# Editing a nanobody against a Sphingobacterium HPt domain-containing protein

The target is an HPt domain-containing protein from Sphingobacterium: MSKYLYIQPDLIKNNMFGDDQMIKTFIGMYLTHCQTDFNNLSQAVEQQDLAEISSKAHHMKPTMAYIGAKELHVQFQVLETAARRGTDLALILPLFHDLKKQFNHVMMELDHFYSSLS

The starting nanobody, numbered sequentially like the target: QVQLQESGGGLVQAGGSLRLSCTASGRIFSTLTMGWFRQAPGKEREFVATVLMSDGYTDYADSVKGRFTISRDNAKNTVYLQMNSLKPEDTAVYYCAALVRIDRRYFYLEDYWGQGTQVTVSS

Predicted complex (target, then binder):
């Protein structure tokens, strides 16, 4: 059974030429950066600011592509589009709940991958 | 296109119950969220309940928590609103709403609203 449902370790390794120490350094910095960016999105949701929700969701998309988190990339796109269209916040909030769950799973996978590199 | 068909409204005495249903049909790739909103005469439309169609996560307005239950049948693109312990202040036109994705390749999202079903709670 695959250990990784949401990220693509082969893509990450190819980007770092298979160098475990380089990969580990990158993932460590990436985990911190992504968490900060997601916290900014969470704050926009808490503030019920549709423009900021759209902007922060947009910002998250390239960071998901780099680690091969394709489904999460789709979820950020859906959230961005719904917020940009001015969709009623009550219809948007369940999307963020689901997105937060998957984001946390992706971060757990990255942390596990990070720990496996020794 | 996409159409929402509501049913189940009517007249009921205070303390009674009603069950609303709403089915989304048409050219839908996926249904993301569905929910219920209501509008009493002279008031703005207000949120009642929503459900995430993929896993059933729900949210409720404070005024209906404990009395109303939203549920879904994802295979039928259908949601239900079980309304118990109804009060005269629940009297309103109840609108179904859905956020759908209409194309797999393009993230075209559309929100659709039903025509509404009247719920009248007499004292």
């Amino acid at each position: 059974m695959s250990k990784y449902l949401y990220i693509q370790p082969d893509l990450i390794k190819n980007n770092m030429f298979g160098d475990d120490q380089m990969i580990k350094t990158f993932i460590g910095m990436y985990l911190t950066h992504c968490q900060t960016d997601f916290n900014n999105l969470s704050q926009a949701v808490e503030q019920q600011d549709l423009a900021e929700i759209s902007s922060k969701a947009h910002h998250m998309k390239p960071t998901m592509a780099y680690i091969g988190a394709k489904e999460l990339h789709v979820q950020f796109q859906v959230l961005e589009t719904a917020a940009r269209r001015g969709t009623d916040l009550a219809l948007i909030l369940p999307l963020f709940h689901d997105l937060k769950k998957q984001f946390n799973h992706v971060m757990m996978e990255l942390d596990h991958f990070y720990s496996s590199l020794s | 296109q996409v159409q929402l068909q509501e049913s189940g409204g009517g007249l009921v005495q205070a303390g009674g119950s009603l069950r609303l249903s709403c089915t989304a049909s048409g050219r839908i790739f996926s249904t993301l969220t569905m929910g219920w909103f209501r509008q009493a005469p002279g008031k703005e439309r207000e949120f009642v309940a929503t459900v995430l169609m993929s896993d059933g996560y729900t949210d409720y307005a404070d005024s209906v928590k404990g009395r109303f239950t939203i549920s879904r049948d994802n295979a039928k693109n259908t949601v239900y609103l079980q309304m118990n312990s109804l009060k005269p202040e629940d009297t309103a036109v109840y609108y179904c709403a859905a956020l759908v994705r209409i194309d797999r390749r393009y993230f075209y999202l559309e929100d659709y609203w039903g025509q509404g079903t009247q719920v009248t709670v007499s004292s």

All structures and binding effects here are computational predictions rather than laboratory measurements.

## L32I and L52F

Binder L32, in CDR1, rests on target L95, and binder L52, in CDR2, on target P94. Could these edits weaken the modelled interaction?

Result: Yes, it likely weakens greatly. F52 reaches target P94, L95 and D98, but I32 only grazes L95, perhaps because it branches closer to the backbone. The starting design remains the reference that variants must beat.

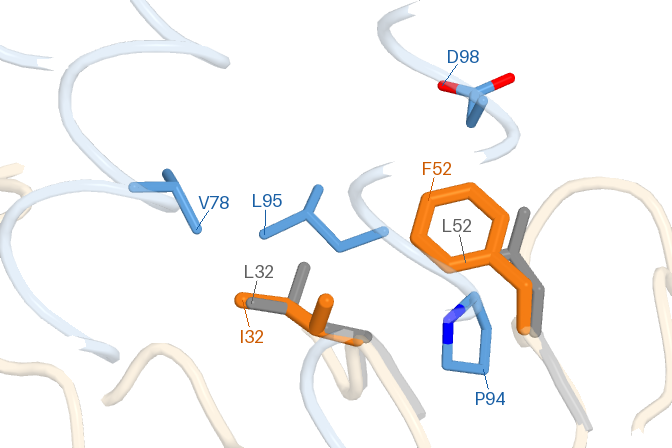
L32I and L52F beside target V78, P94, L95 and D98, with old side chains gray, new ones orange and target residues blue. Only one of the repeated predictions is pictured each time, with dashes for its possible hydrogen bonds; the discussion ignores those that don't recur across predictions.

## T33S and D111N

Binder T33 hydrogen-bonds to the backbone of target L91 and packs against L91, P94 and L95. Binder D111, in CDR3, brushes target T87. Is this variant predicted to bind more strongly?

Result: No, it appears to bind more weakly. S33 keeps the hydrogen bond but loses the packing, while N111 stays peripheral. Threonine's methyl group probably matters on this nonpolar patch.

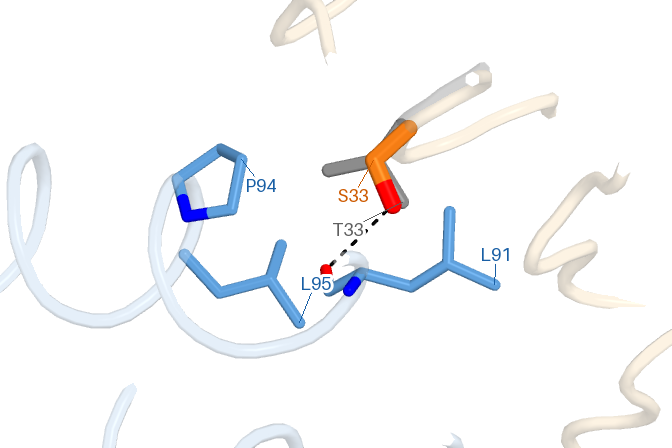
T33S beside target L91, P94 and L95.

## Y106G and F107Y

In CDR3, Y106 has no stable partner, while F107 lies against target V74, Q77 and V78. What do these edits do to the computed strength of the complex?

Result: They strengthen it, and this variant becomes the reference. The G106 backbone hydrogen-bonds to target T81, Y107 packs only on target Q77, and binder framework R45 gains a salt bridge to target D88. Glycine's flexibility may let the loop settle against the helix.

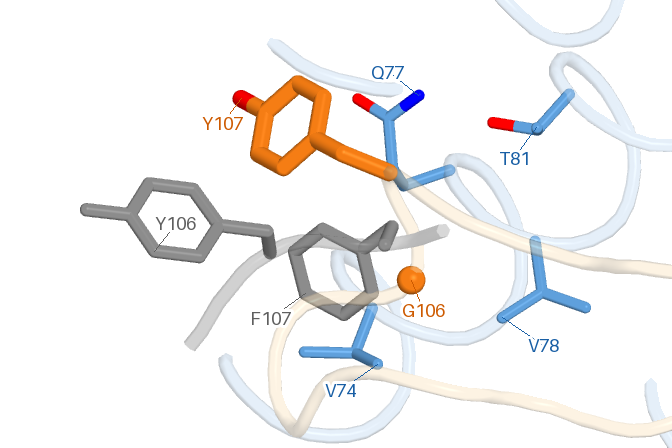
Y106G and F107Y beside target V74, Q77, V78 and T81.

## L52I, Y57D and R101K

In the reference's CDR2, L52 touches target P94 and D98, and Y57 covers target P94 and H97. Binder R101, in CDR3, skims target V74 and V78. Could these edits weaken the modelled interaction?

Result: Yes, a large loss is expected. D57 forms a salt bridge with target K101, but the binder shifts, I52 retains only target P94, and binder L32, T33 and T50 each lose a contact. An exposed charge pair seems a poor substitute for aromatic packing.

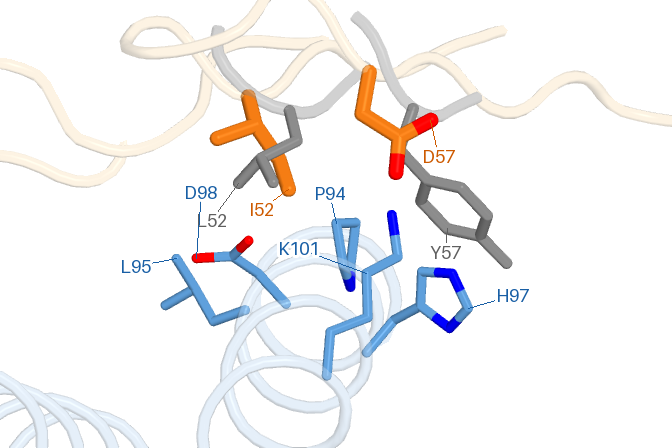
L52I and Y57D beside target P94, H97, D98 and K101.

## Y57R and Y107F

Binder Y57 lies across target P94 and H97, and binder Y107 against target Q77. Is this variant predicted to bind more strongly?

Result: No, it appears weaker. F107 keeps its contact, but R57 holds only target H97. Two salt bridges also disappear, binder R45 to target D88 and binder D55 to target K101. Arginine probably covers the target's proline less well than a ring does.

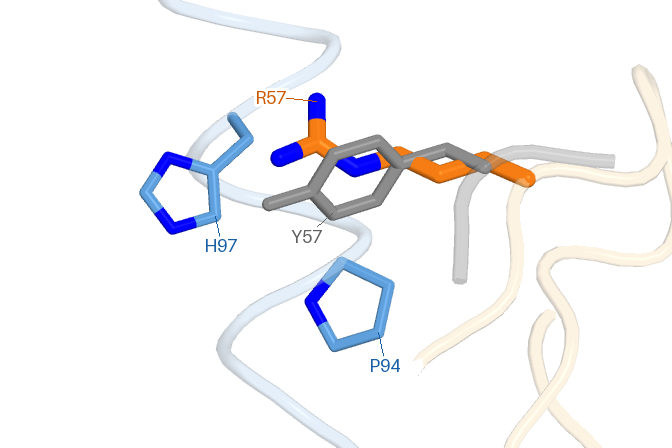
Y57R beside target P94 and H97.

## T50A, L52F and D55Y

In CDR2, T50 packs on target A90 and L52 on target P94 and D98. Binder D55 pairs with target K101, close to the like-charged target D98. What do these edits do to the computed strength of the complex?

Result: They weaken it sharply. The binder moves to another surface, where F52 meets target F26 and M29, and Y55 meets target H33 and D37. Altering three contacting residues together may destabilize the original pose.

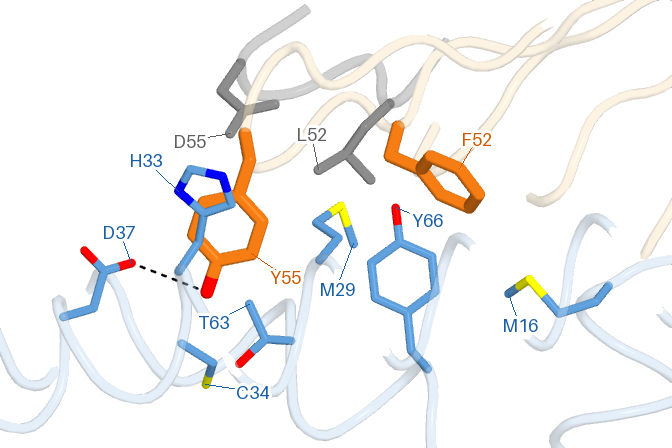
L52F and D55Y near target M29, H33 and D37, with the reference binder overlaid on the variant's pose.

## L99Q and Y107H

These CDR3 residues touch separate spots, L99 on target T87 and Y107 on target Q77. Could the edits weaken the modelled interaction?

Result: Yes, it likely weakens severely. The variant finds no reliable placement, so contacts cannot explain the loss. Making the loop's packing residues more polar is a plausible cause.

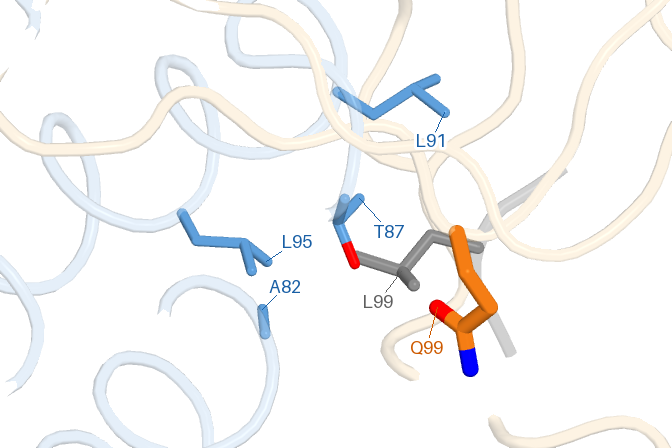
L99Q overlaid on the reference pose, near target A82, T87, L91 and L95.

## L32P and L52M

Binder L32 sits on target L95, and binder L52 on target P94 and D98. Is this variant predicted to bind more strongly?

Result: No, it appears far weaker. M52 preserves both contacts, but P32 hardly reaches target L95. CDR3 gains some packing yet loses the hydrogen bond from G106 to target T81 and two contacts of L109. Proline may distort CDR1 and disturb the neighboring loop.

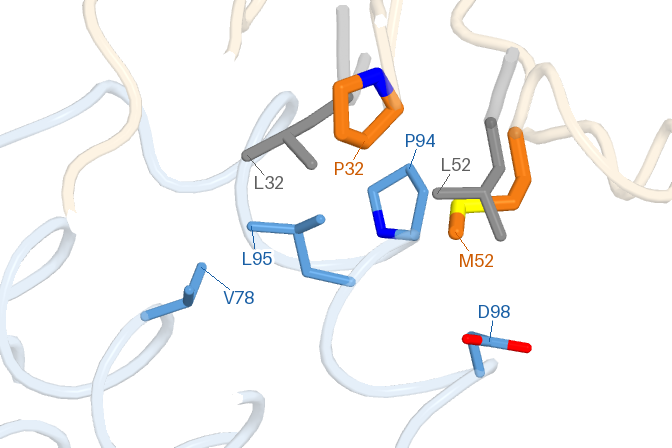
L32P and L52M beside target V78, P94, L95 and D98.

## T33V, Y57W and L109V

Binder T33 hydrogen-bonds to target L91 and packs on L91 and P94, while binder Y57 covers target P94 and H97. In CDR3, L109 touches target V78, T81 and A82, and its backbone hydrogen-bonds to target R85. What do these edits do to the computed strength of the complex?

Result: They strengthen it, and all three enter the reference. V33 gives up the hydrogen bond but packs on target L91, P94 and L95, and W57 extends to target L93. V109 retains only target V78 in this model. Better nonpolar coverage around target P94 may outweigh the losses, though no edit is isolated.

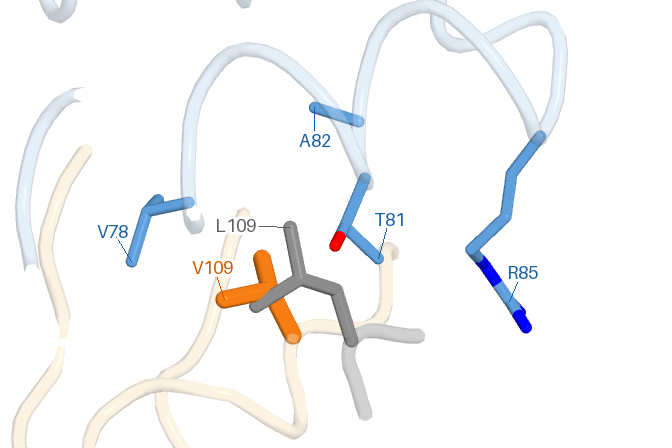
L109V beside target V78, T81, A82 and R85.

## V33Y and V109D

Both binder valines face nonpolar side chains, V33 on target L91, P94 and L95, and V109 on target V78. Could these edits weaken the modelled interaction?

Result: Yes, a steep loss is expected, and no dependable binding arrangement emerges. Without contacts to inspect, one can only infer that tyrosine is too bulky or that aspartate's charge is costly to bury.

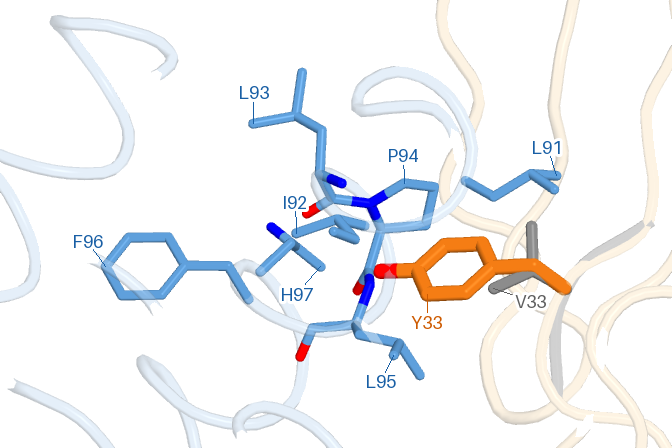
V33Y overlaid on the reference pose, near target L91, P94 and L95.

## D59P and R101L

Binder D59, in CDR2, just brushes target L93, and binder R101 skims target E71 and V74. Is this variant predicted to bind more strongly?

Result: Yes, it appears stronger and becomes the reference. L101 packs on target V78, while P59 only grazes target P94. Leucine plausibly suits this valine-bearing helix face better than a charged side chain. The contacts say little about proline's share.

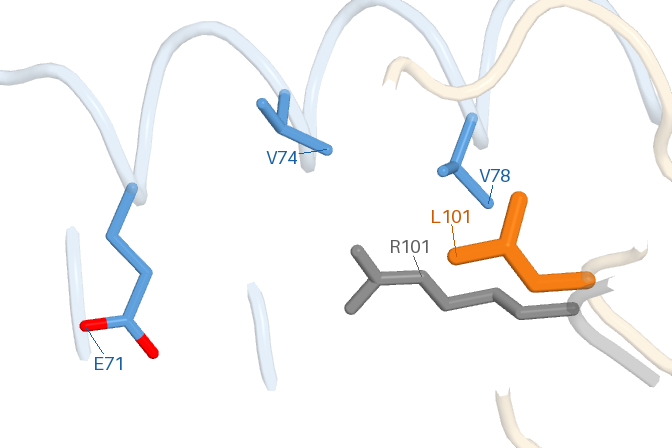
R101L beside target E71, V74 and V78.

## V33I and W57N

Binder V33 now rests on target L91 and P94, and binder W57 spans target L93, P94 and H97. What do these edits do to the computed strength of the complex?

Result: They weaken it greatly. I33 adds target L95, but N57 keeps only a faint touch on target H97, and binder L52, A97 and L99 each lose a contact. Removing the broad ring is the likelier cause.

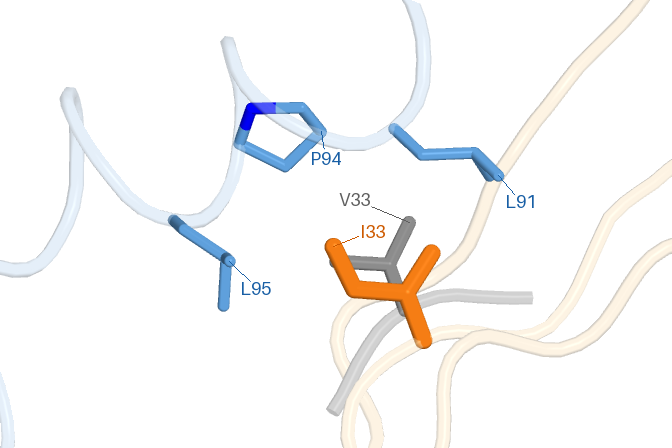
V33I beside target L91, P94 and L95.

## L32W and R104H

Binder L32 packs on target L95, while R104, in CDR3, hardly reaches target V74. Could these edits weaken the modelled interaction?

Result: Yes, it likely weakens by a wide margin. H104 remains peripheral, and W32 touches more of the target: Q75, V78 and L95. However, binder L99 trades target T87 and L91 for A82, suggesting that the large ring crowds CDR3.

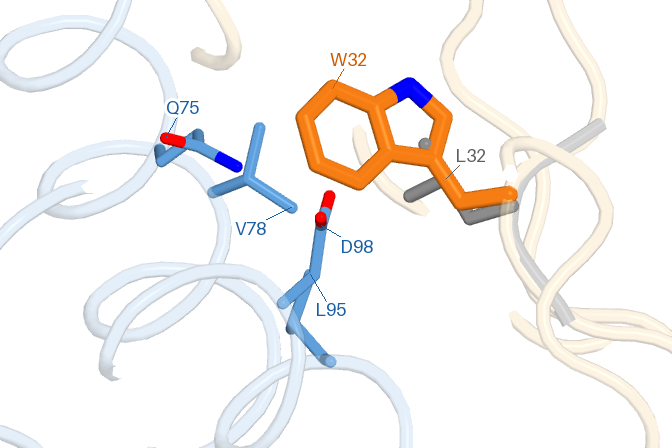
L32W beside target Q75, V78, L95 and D98.

## V33S, W57Y and V109L

Binder V33 and W57 flank target P94, also touching L91 and L93 respectively. In the current reference, V109 packs on target V78, T81 and A82. Is this variant predicted to bind more strongly?

Result: No, it appears much weaker. S33 hydrogen-bonds to target L91, and the L109 backbone to target R85. Yet S33 loses the packing and Y57 misses target L93, so nonpolar coverage seems worth more here than added hydrogen bonds.

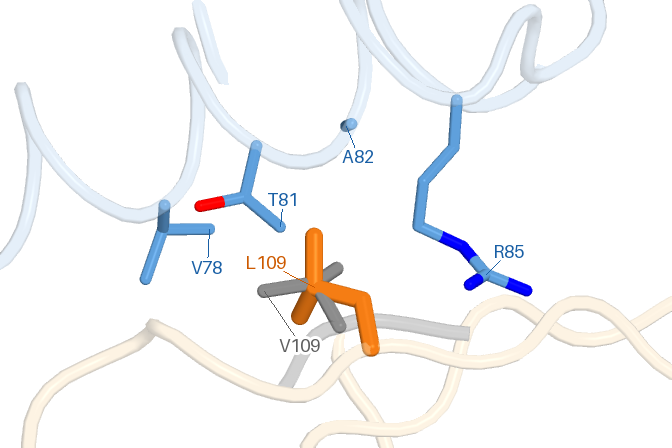
V109L beside target V78, T81, A82 and R85.

## L52R and R105I

Binder L52 lies against target P94 and D98, and R105, in CDR3, brushes target V74 and Q77. What do these edits do to the computed strength of the complex?

Result: They weaken it. R52 hydrogen-bonds to target H97 and the P94 backbone, but brings positive charge near target K101, whose salt bridge with binder D55 disappears. Repulsion may contribute. I105 finds no lasting partner, and binder L101 and G106 lose their contacts.

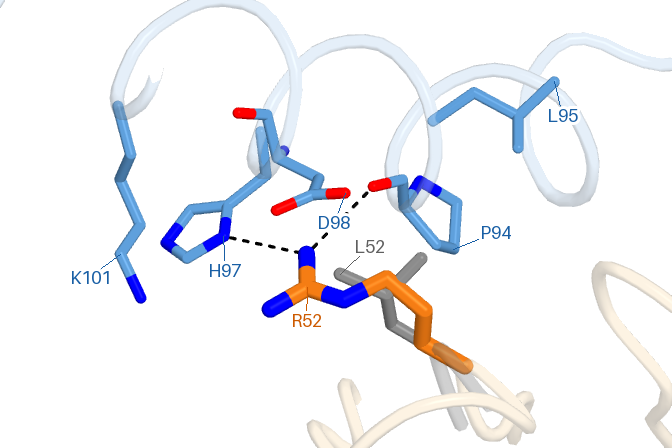
L52R beside target P94, H97, D98 and K101.

## G106Y and V109L

The backbone of binder G106 hydrogen-bonds to target T81, and binder V109 packs on target V78, T81 and A82. Could these edits weaken the modelled interaction?

Result: Yes, it likely does. L109 keeps the packing and adds a backbone bond to target R85, and binder R104 pairs with target E71. However, Y106 makes no stable contact, and binder L99 and L101 lose target L91 and V78 respectively. The loop probably fits better with glycine.

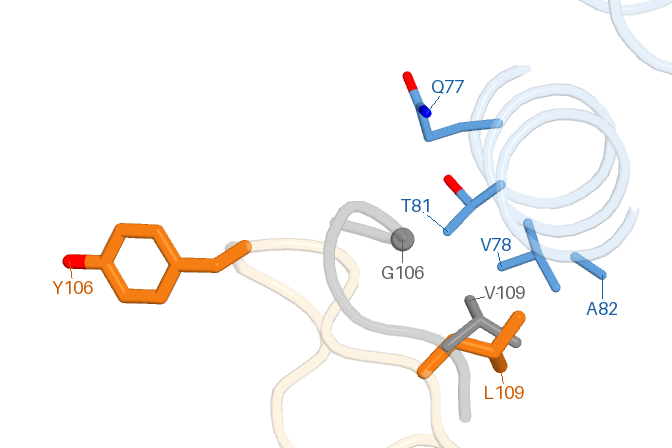
G106Y and V109L beside target Q77, V78, T81 and A82.

## The resulting design

The best design carries T33V, Y57W, D59P, R101L, Y106G, F107Y and L109V. It is predicted to bind far more strongly than the start, with a confidently modelled interface.

Its sequence: QVQLQESGGGLVQAGGSLRLSCTASGRIFSTLVMGWFRQAPGKEREFVATVLMSDGWTPYADSVKGRFTISRDNAKNTVYLQMNSLKPEDTAVYYCAALVLIDRRGYYVEDYWGQGTQVTVSS

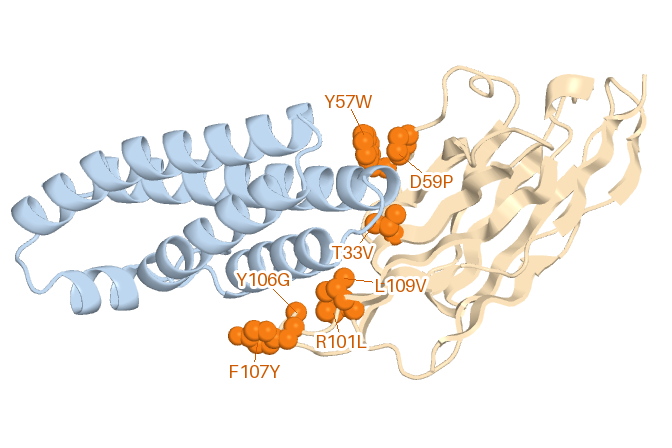
The whole complex, with the target pale blue, the binder pale orange and side chains that differ from the start as orange spheres.

## What this target wants

The predictions favor nonpolar coverage of target A90, L91, L93, P94 and L95. That means leucine at binder positions 32 and 52, a compact valine at 33 and a broad tryptophan at 57, supported by framework F37 and F47 and by A97 and L99 in CDR3.

Along target Q77 to A82, they favor binder L101 and V109 for packing, Y107 against Q77, and a glycine at 106 whose backbone reaches T81. At the polar edge, binder S54 hydrogen-bonds to target D98 and binder D55 pairs with target K101.

The models disfavor variants with serine or tyrosine at binder 33, nonaromatic residues at 57, replacements for either leucine at 32 or 52, or polar side chains at 99 or 109. Because the edits come in groups, these preferences are inferences, but added hydrogen bonds and salt bridges repeatedly fail to make up for lost packing.